The target is hemerythrin from an unclassified member of Candidatus Margulisiibacteriota.

Target sequence: MDFIVWNDTYSLNVANINEQHKELFELINNFYRGVDKSINKKTLSKVLAEFLNYTKYHFSTEETFLHKHDYPYYEEHKLVHDKFIMEIVDFQKAFNNDDIQPTIELLKFIKNWLISHIFIMDKQYSTYFQENDMIPG

Starting nanobody, numbered sequentially along the chain: EVQLQESGGGLVQAGGSLRLSCAASGRTDNISSMGWFRQAPGKEREFVAEIRWFTGKTYYADSVKGRFTISRDNAKNTVYLQMNSLKPEDTAVYYCAATDINSARPDYWGQGTQVTVSS

This is the structural model for those sequences.
């Protein structure tokens, strides 16, 4: 059973971003399953690293797109991305150092972040480009 | 909507201590951090301390580092500011603030609590 489930209400007017969001959903589900099944630390650390690396890739894709098109709220959008990355990197360091363990609460935080980010900030730029007849890239 | 309620302010002599509390209620499931700002008369509101929701990592303004400690009770959605070695320049209205997970700046503010440090 999936922890986070895609449906068309998440869809933006940017097909490659939609595909990246779907991939993020699957990576979150993989991370959730690893925590739920209490897999060994080495494997769970790898799953977290894969999630974090893909998240950075996805954010870079979005940020490049927004910057290229002179999106007025690019800096605010990037700050929120940077803040999320910093939270996950800080968690990764503490987890690798055996100071904390991943929990279902962490997974709920990640899920809530992504869902809220898509509906609030990503929909905002999608609406902006649609209203200004810009071609998503 | 998130509501923030501060308590613990008051009058204290220099060198003394106070402990501020801030309870969050309402839709708190999307809060990424909570913290404290302060505003002295005639000055702009300035950052004091912040604690991150999940990791518990803390951040402090240089002017309070080593004297103030922010902490959180996760079960109660409450943050505390322990203020030690207080100085007259710490006199201000202290505001509790909360930041949504998709915001780069505070979205919710308490009404403020006065802290007055006498010489």
């Amino acid at each position: 059973m999936d922890f986070i489930v895609w449906n068309d209400t998440y869809s933006l007017n940017v097909a490659n971003i939609n595909e990246q969001h779907k991939e993020l959903f699957e990576l979150i589900n993989n991370f959730y399953r690893g925590v739920d099944k209490s897999i060994n630390k080495k494997t769970l650390s790898k799953v977290l690293a894969e999630f974090l690396n893909y998240t950075k890739y996805h954010f870079s894709t979005e940020e490049t797109f927004l910057h290229k098109h002179d999106y007025p709220y690019y800096e605010e959008h990037k700050l929120v991305h940077d803040k999320f990355i910093m939270e996950i990197v800080d968690f990764q360091k503490a987890f690798n150092n055996d100071d904390i363990q991943p929990t279902i609460e962490l997974l709920k935080f990640i899920k809530n972040w992504l869902i809220s980010h898509i509906f609030i900030m990503d929909k905002q730029y999608s609406t902006y480009f649609q209203e200004n007849d810009m071609i998503p890239g | 909507e998130v509501q923030l309620q501060e308590s613990g302010g008051g009058l204290v002599q220099a060198g003394g201590s106070l402990r501020l509390s801030c309870a969050a209620s309402g839709r708190t499931d999307n809060i990424s951090s909570m913290g404290w700002f302060r505003q002295a008369p005639g000055k702009e509101r300035e950052f004091v301390a912040e604690i991150r929701w999940f990791t518990g990592k803390t951040y402090y303004a240089d002017s309070v580092k080593g004297r103030f400690t922010i902490s959180r009770d996760n079960a109660k959605n409450t943050v505390y500011l322990q203020m030690n070695s207080l100085k007259p320049e710490d006199t201000a209205v202290y505001y509790c603030a909360a930041t949504d997970i998709n915001s780069a700046r505070p979205d919710y503010w308490g009404q403020g609590t006065q802290v007055t440090v006498s010489s």

All structures and binding effects here are computed predictions, not measurements.

## Ala104 to Val

Compared with the starting design, does swapping Ala104 to Val in the binder's CDR3 loop improve predicted binding? Yes, it does, and this mutant becomes the current lead.

The starting nanobody cannot be placed reliably on the target, whereas Val104 settles against the target's Leu79 and Val80. Its extra methyl groups probably give the loop a hydrophobic foothold.

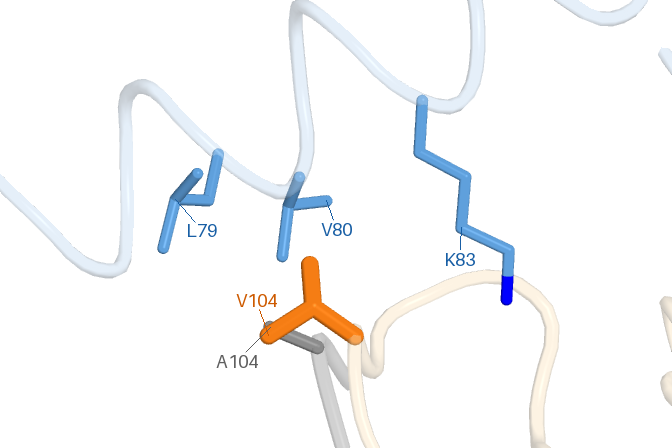
Ala104 to Val, with the old side chain gray, the new one orange, and target residues Leu79, Val80 and Lys83 blue. Only one of the repeated predictions is pictured each time, with dashes for its possible hydrogen bonds; a bond that most other predictions lack is treated as absent in the text.

## Arg52 to Thr

Is Arg52 to Thr in CDR2 an upgrade? No, it is predicted to be more of a sidegrade, so Arg52 stays.

Arginine forms a salt bridge with the target's Glu87, which threonine hardly reaches, and three other binder residues also lose contacts. The salt bridge appears dispensable here.

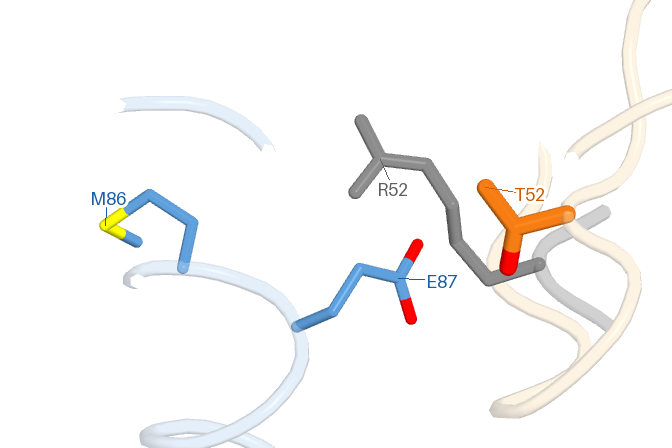
Arg52 to Thr beside target Met86 and Glu87.

## Phe54 to Leu

Is Phe54 to Leu in CDR2 bad news for binding? No, good news: predicted binding rises sharply, and the swap is kept.

Phenylalanine rests on the target's Glu105 and Phe109. Leucine keeps Phe109 and trades Glu105 for Glu87, Phe91 and Leu106, while binder Arg52 stops packing against Glu87. The smaller, branched side chain likely fits this largely hydrophobic patch better than a flat ring.

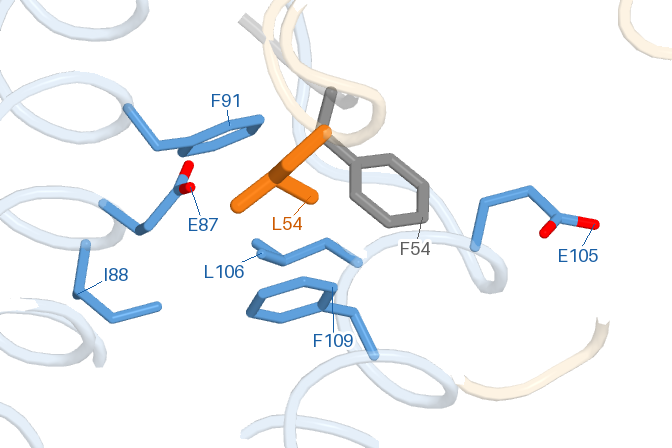
Phe54 to Leu among target Glu87, Phe91, Glu105, Leu106 and Phe109.

## Asp100 to Gly and Asn102 to Gln

True or false: with Asp100 to Gly and Asn102 to Gln in CDR3, the nanobody binds less well than the current lead. False; it is predicted to bind better, and both swaps carry forward.

Asp100 makes a backbone hydrogen bond to the target's Lys83, which glycine only grazes. Gln102 preserves asparagine's hydrogen bonds to target Ser116, His117 and the Trp113 backbone, but exchanges packing on Val80 for Ser116. Glutamine's reach or glycine's flexibility could help, though neither swap can be credited alone.

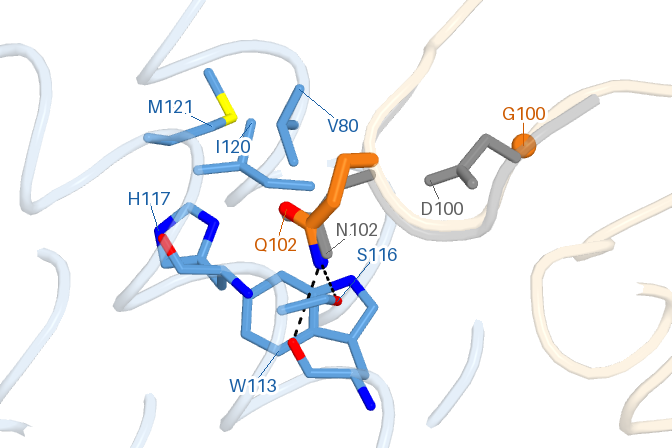
Asp100 to Gly and Asn102 to Gln, with target Val80, Trp113, Ser116 and His117.

## Asp29 to Gln

Does Asp29 to Gln in CDR1 improve on the current lead? No, modelled binding is on a par, and Asp29 remains.

A backbone hydrogen bond to the target's Asn112 gives way to packing against the same residue, perhaps an even trade.

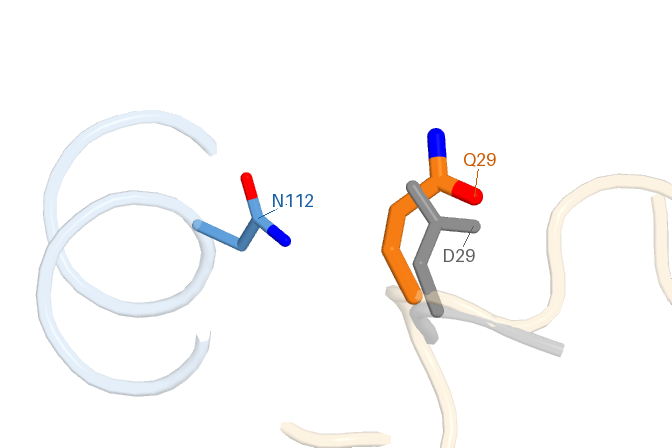
Asp29 to Gln near target Asn112.

## Thr55 to Arg

Is Thr55 to Arg in CDR2 an upgrade? No, it is a predicted downgrade and is dropped.

Threonine lies against the target's Asp90 and Phe91. Arginine forms a salt bridge with Asp90 and touches Phe91, Ala94 and Ile100, while binder Gln102 loses its packing on target Trp113. These contacts do not readily explain the decline, although confining a long, charged side chain may be costly.

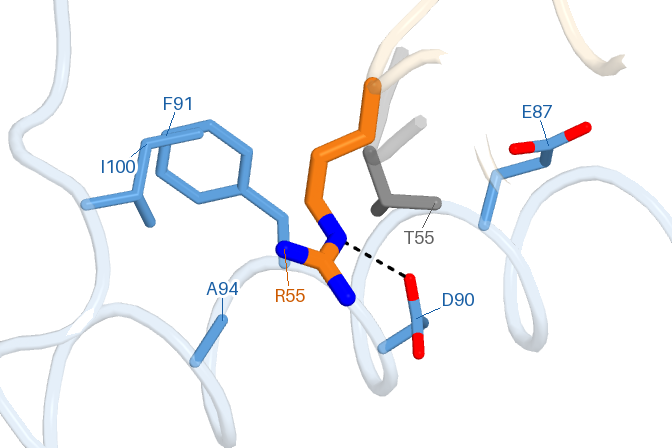
Thr55 to Arg with target Asp90, Phe91, Ala94 and Ile100.

## Asn30 to Ser

Is Asn30 to Ser in CDR1 bad news for binding? No, the prediction is neutral, and the current lead stands.

Asparagine hydrogen-bonds to the target's Asn112, while the shorter serine makes no lasting contact. That bond seems to add little, possibly because water can replace it.

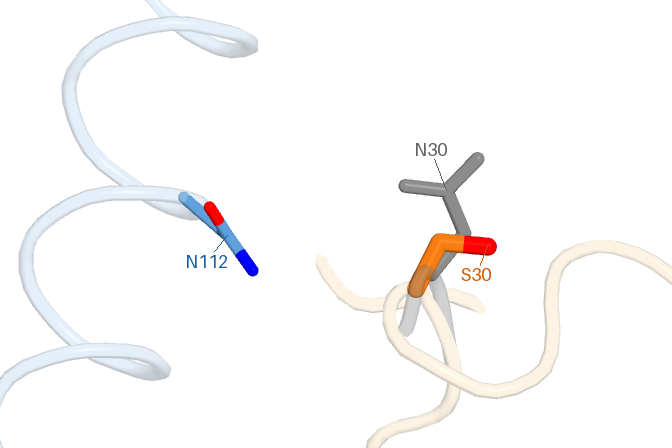
Asn30 to Ser near target Asn112.

## Asn30 to Leu

True or false: with Asn30 to Leu, the nanobody falls behind the current lead. False; it is expected to bind about as well, and Asn30 stays.

Leucine also gives up the bond to target Asn112 without finding another partner. Tolerance of both polar and hydrophobic replacements suggests a peripheral position.

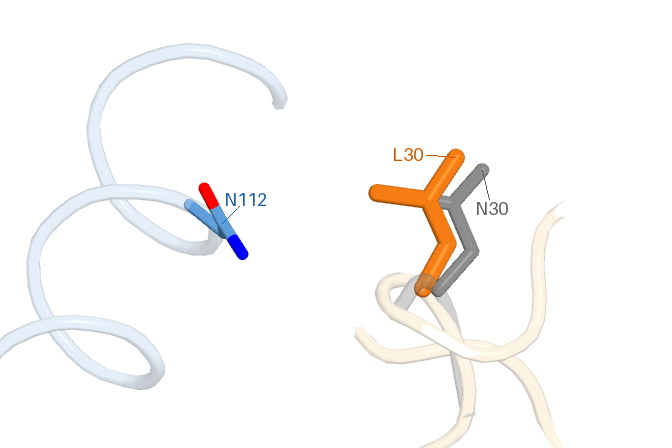
Asn30 to Leu near target Asn112.

## Gln102 to Glu

Does Gln102 to Glu in CDR3 improve binding over the current lead? No, predicted binding declines steeply, so glutamine is retained.

Glutamate still lies against the target's Trp113, Ser116 and His117, and hydrogen-bonds to Trp113 and His117. However, glutamine's bonds to Ser116 and the Trp113 backbone disappear. Unlike the amide, a carboxylate cannot donate hydrogen bonds, and partly burying its charge probably adds a penalty.

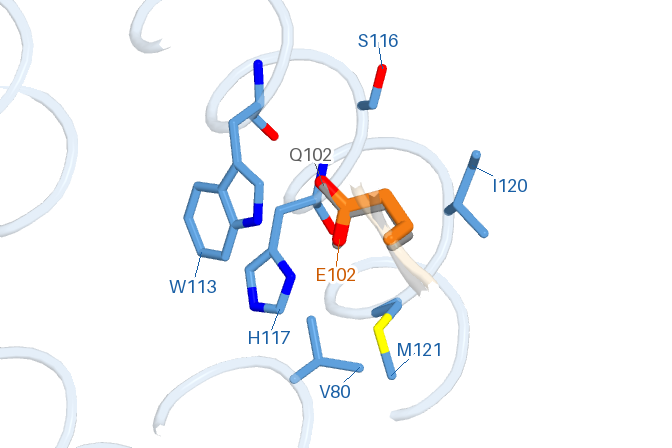
Gln102 to Glu beside target Trp113, Ser116 and His117.

## Thr55 to Ser

Is Thr55 to Ser in CDR2 an upgrade? No, the computed result is a downgrade, and Thr55 stays.

Serine keeps threonine's contacts with target Asp90 and Phe91 and adds hydrogen bonds to Glu87. Elsewhere, binder Leu54 loses its packing on Phe91, as does Gln102 on target Trp113. Since arginine also fares worse, threonine's compact, branched shape may be what seats this loop.

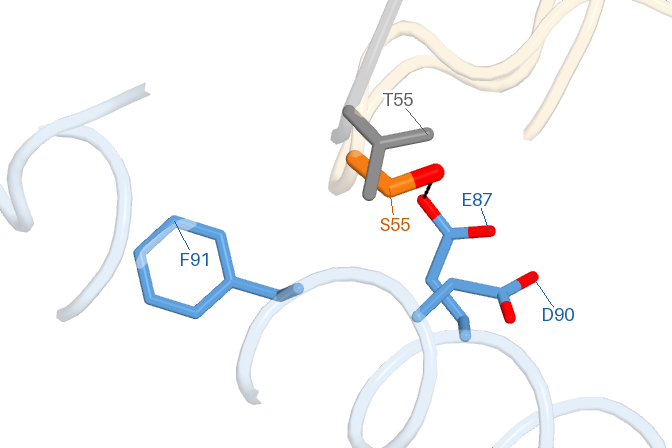
Thr55 to Ser with target Glu87, Asp90 and Phe91.

## Leu54 to Ala

Is Leu54 to Ala in CDR2 bad news? Yes, predicted binding suffers, and the mutant is set aside.

Leucine spans the target's Glu87, Phe91, Leu106 and Phe109, but alanine reaches only Phe109. Taken with the phenylalanine result, this suggests the patch needs both enough bulk and a matching shape.

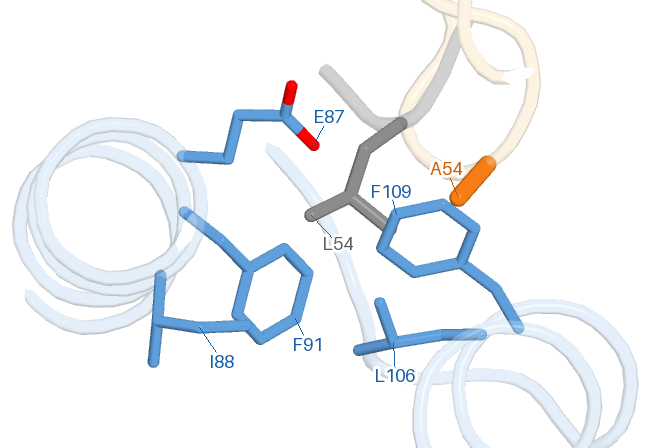
Leu54 to Ala among target Glu87, Phe91, Leu106 and Phe109.

## Ile101 to Leu

True or false: with Ile101 to Leu in CDR3, the nanobody no longer binds as well as the current lead. False; modelled binding improves, and this mutant takes over.

Both residues contact the target's Phe109, Asn112 and Trp113, with a backbone hydrogen bond to Trp113. The differences lie nearby: binder Ser32 now meets Phe109, and Gln102 shifts packing from Trp113 to target Met121. Moving the side chain's branch point may let these neighbours settle better.

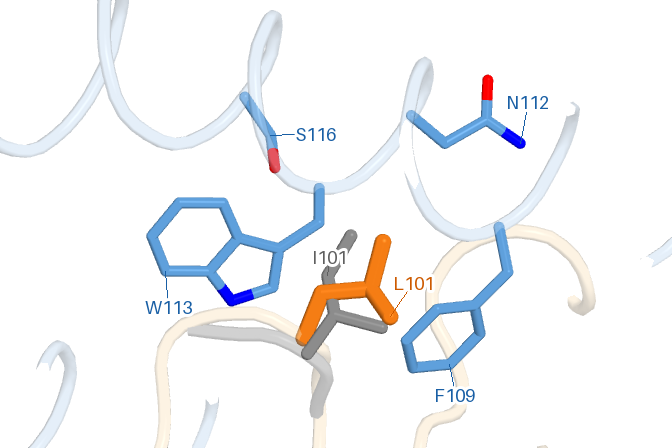
Ile101 to Leu beside target Phe109, Asn112 and Trp113.

## Gln102 to His

Compared with the current lead, does Gln102 to His improve binding? No, predicted binding drops a long way, and Gln102 remains.

Histidine keeps a hydrogen bond to the target's Ser116 but bonds to the backbone of His117 instead of Trp113. Contact with target Met121 vanishes, and binder Ser32 leaves target Phe109. The rigid ring probably cannot reproduce glutamine's bonding geometry.

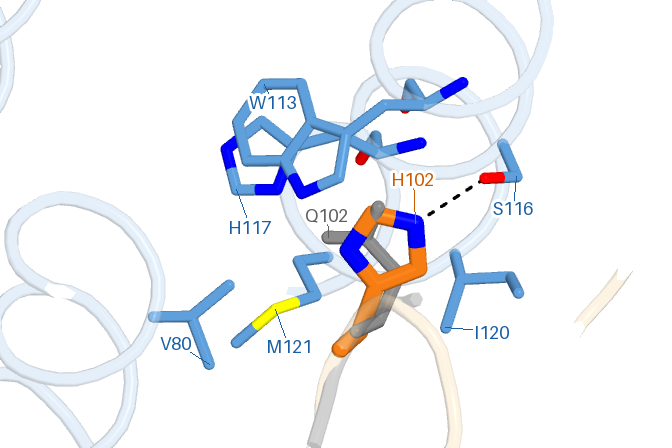
Gln102 to His with target Trp113, Ser116, His117 and Met121.

## Ser32 to Phe

Is Ser32 to Phe in CDR1 an upgrade? No, it is a predicted sidegrade and is not adopted.

Serine hydrogen-bonds to the target's Lys83 and touches Phe109. Phenylalanine loses that bond but lies across Lys83, Glu87 and Phe109. Binder Thr55 gains hydrogen bonds to Glu87 while Val104 loses contact with Lys83, so gains and losses may cancel.

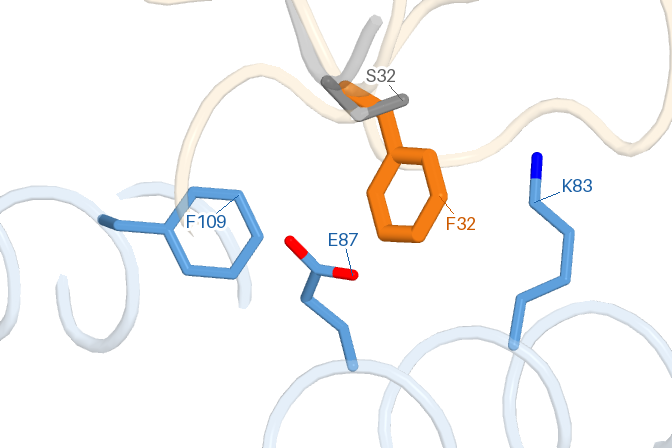
Ser32 to Phe with target Lys83, Glu87 and Phe109.

## Tyr59 to Arg

Is Tyr59 to Arg in CDR2 bad news for binding? No, the predicted effect is neutral, and Tyr59 stays.

Tyrosine only brushes the target's Asp90, and arginine finds no consistent partner. Binder Arg52 gains contact with target Met86 and a salt bridge to Asp90, apparently to little benefit.

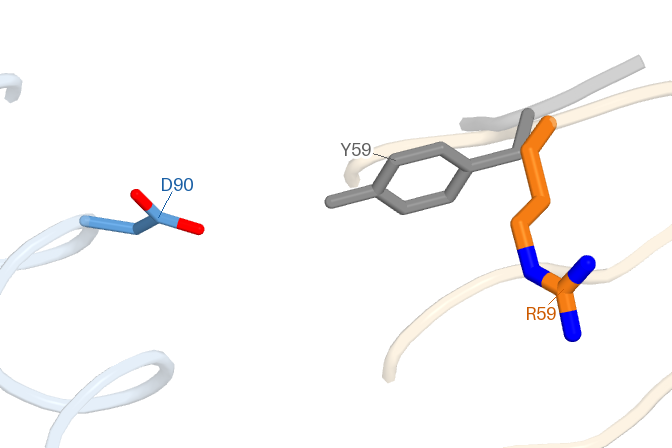
Tyr59 to Arg near target Asp90.

## What this target wants

The best design overall combines Phe54 to Leu, Asp100 to Gly, Ile101 to Leu, Asn102 to Gln and Ala104 to Val. It has a confidently modelled interface and is predicted to bind far better than the start.

Final sequence: EVQLQESGGGLVQAGGSLRLSCAASGRTDNISSMGWFRQAPGKEREFVAEIRWLTGKTYYADSVKGRFTISRDNAKNTVYLQMNSLKPEDTAVYYCAATGLQSVRPDYWGQGTQVTVSS

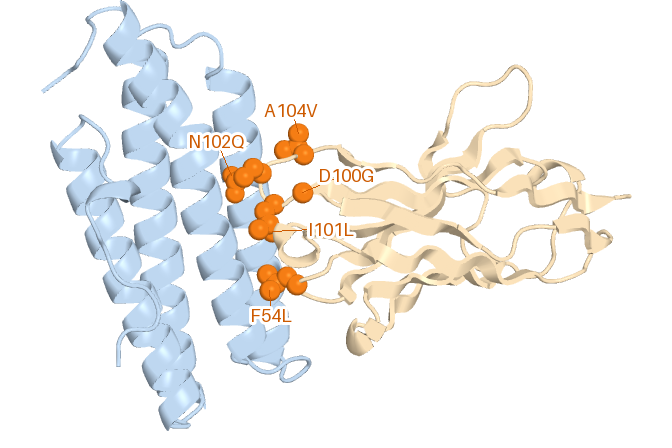
The final complex, with the target pale blue, the binder pale orange and side chains that differ from the start as orange spheres.

The predictions favor aliphatic side chains from CDR2 and CDR3 against the target's helices. Binder Leu54 suits target Phe91, Leu106 and Phe109, Leu101 suits Phe109 and Trp113, and Val104 suits Leu79 and Val80. They also favor a compact threonine at binder position 55 and a neutral amide at 102 that hydrogen-bonds to target Ser116, His117 and the Trp113 backbone. Around this core, binder Lys57 pairs with target Asp90, while Ser32 and the Ser103 backbone bond to target Lys83.

The predictions argue against phenylalanine or alanine at binder position 54, arginine or serine at 55, and especially glutamate or histidine at 102. The swaps tried at 29, 30, 32, 52 and 59 make little difference. On this surface, an added salt bridge or hydrogen bond does not by itself improve predicted binding, and a close fit appears to matter more.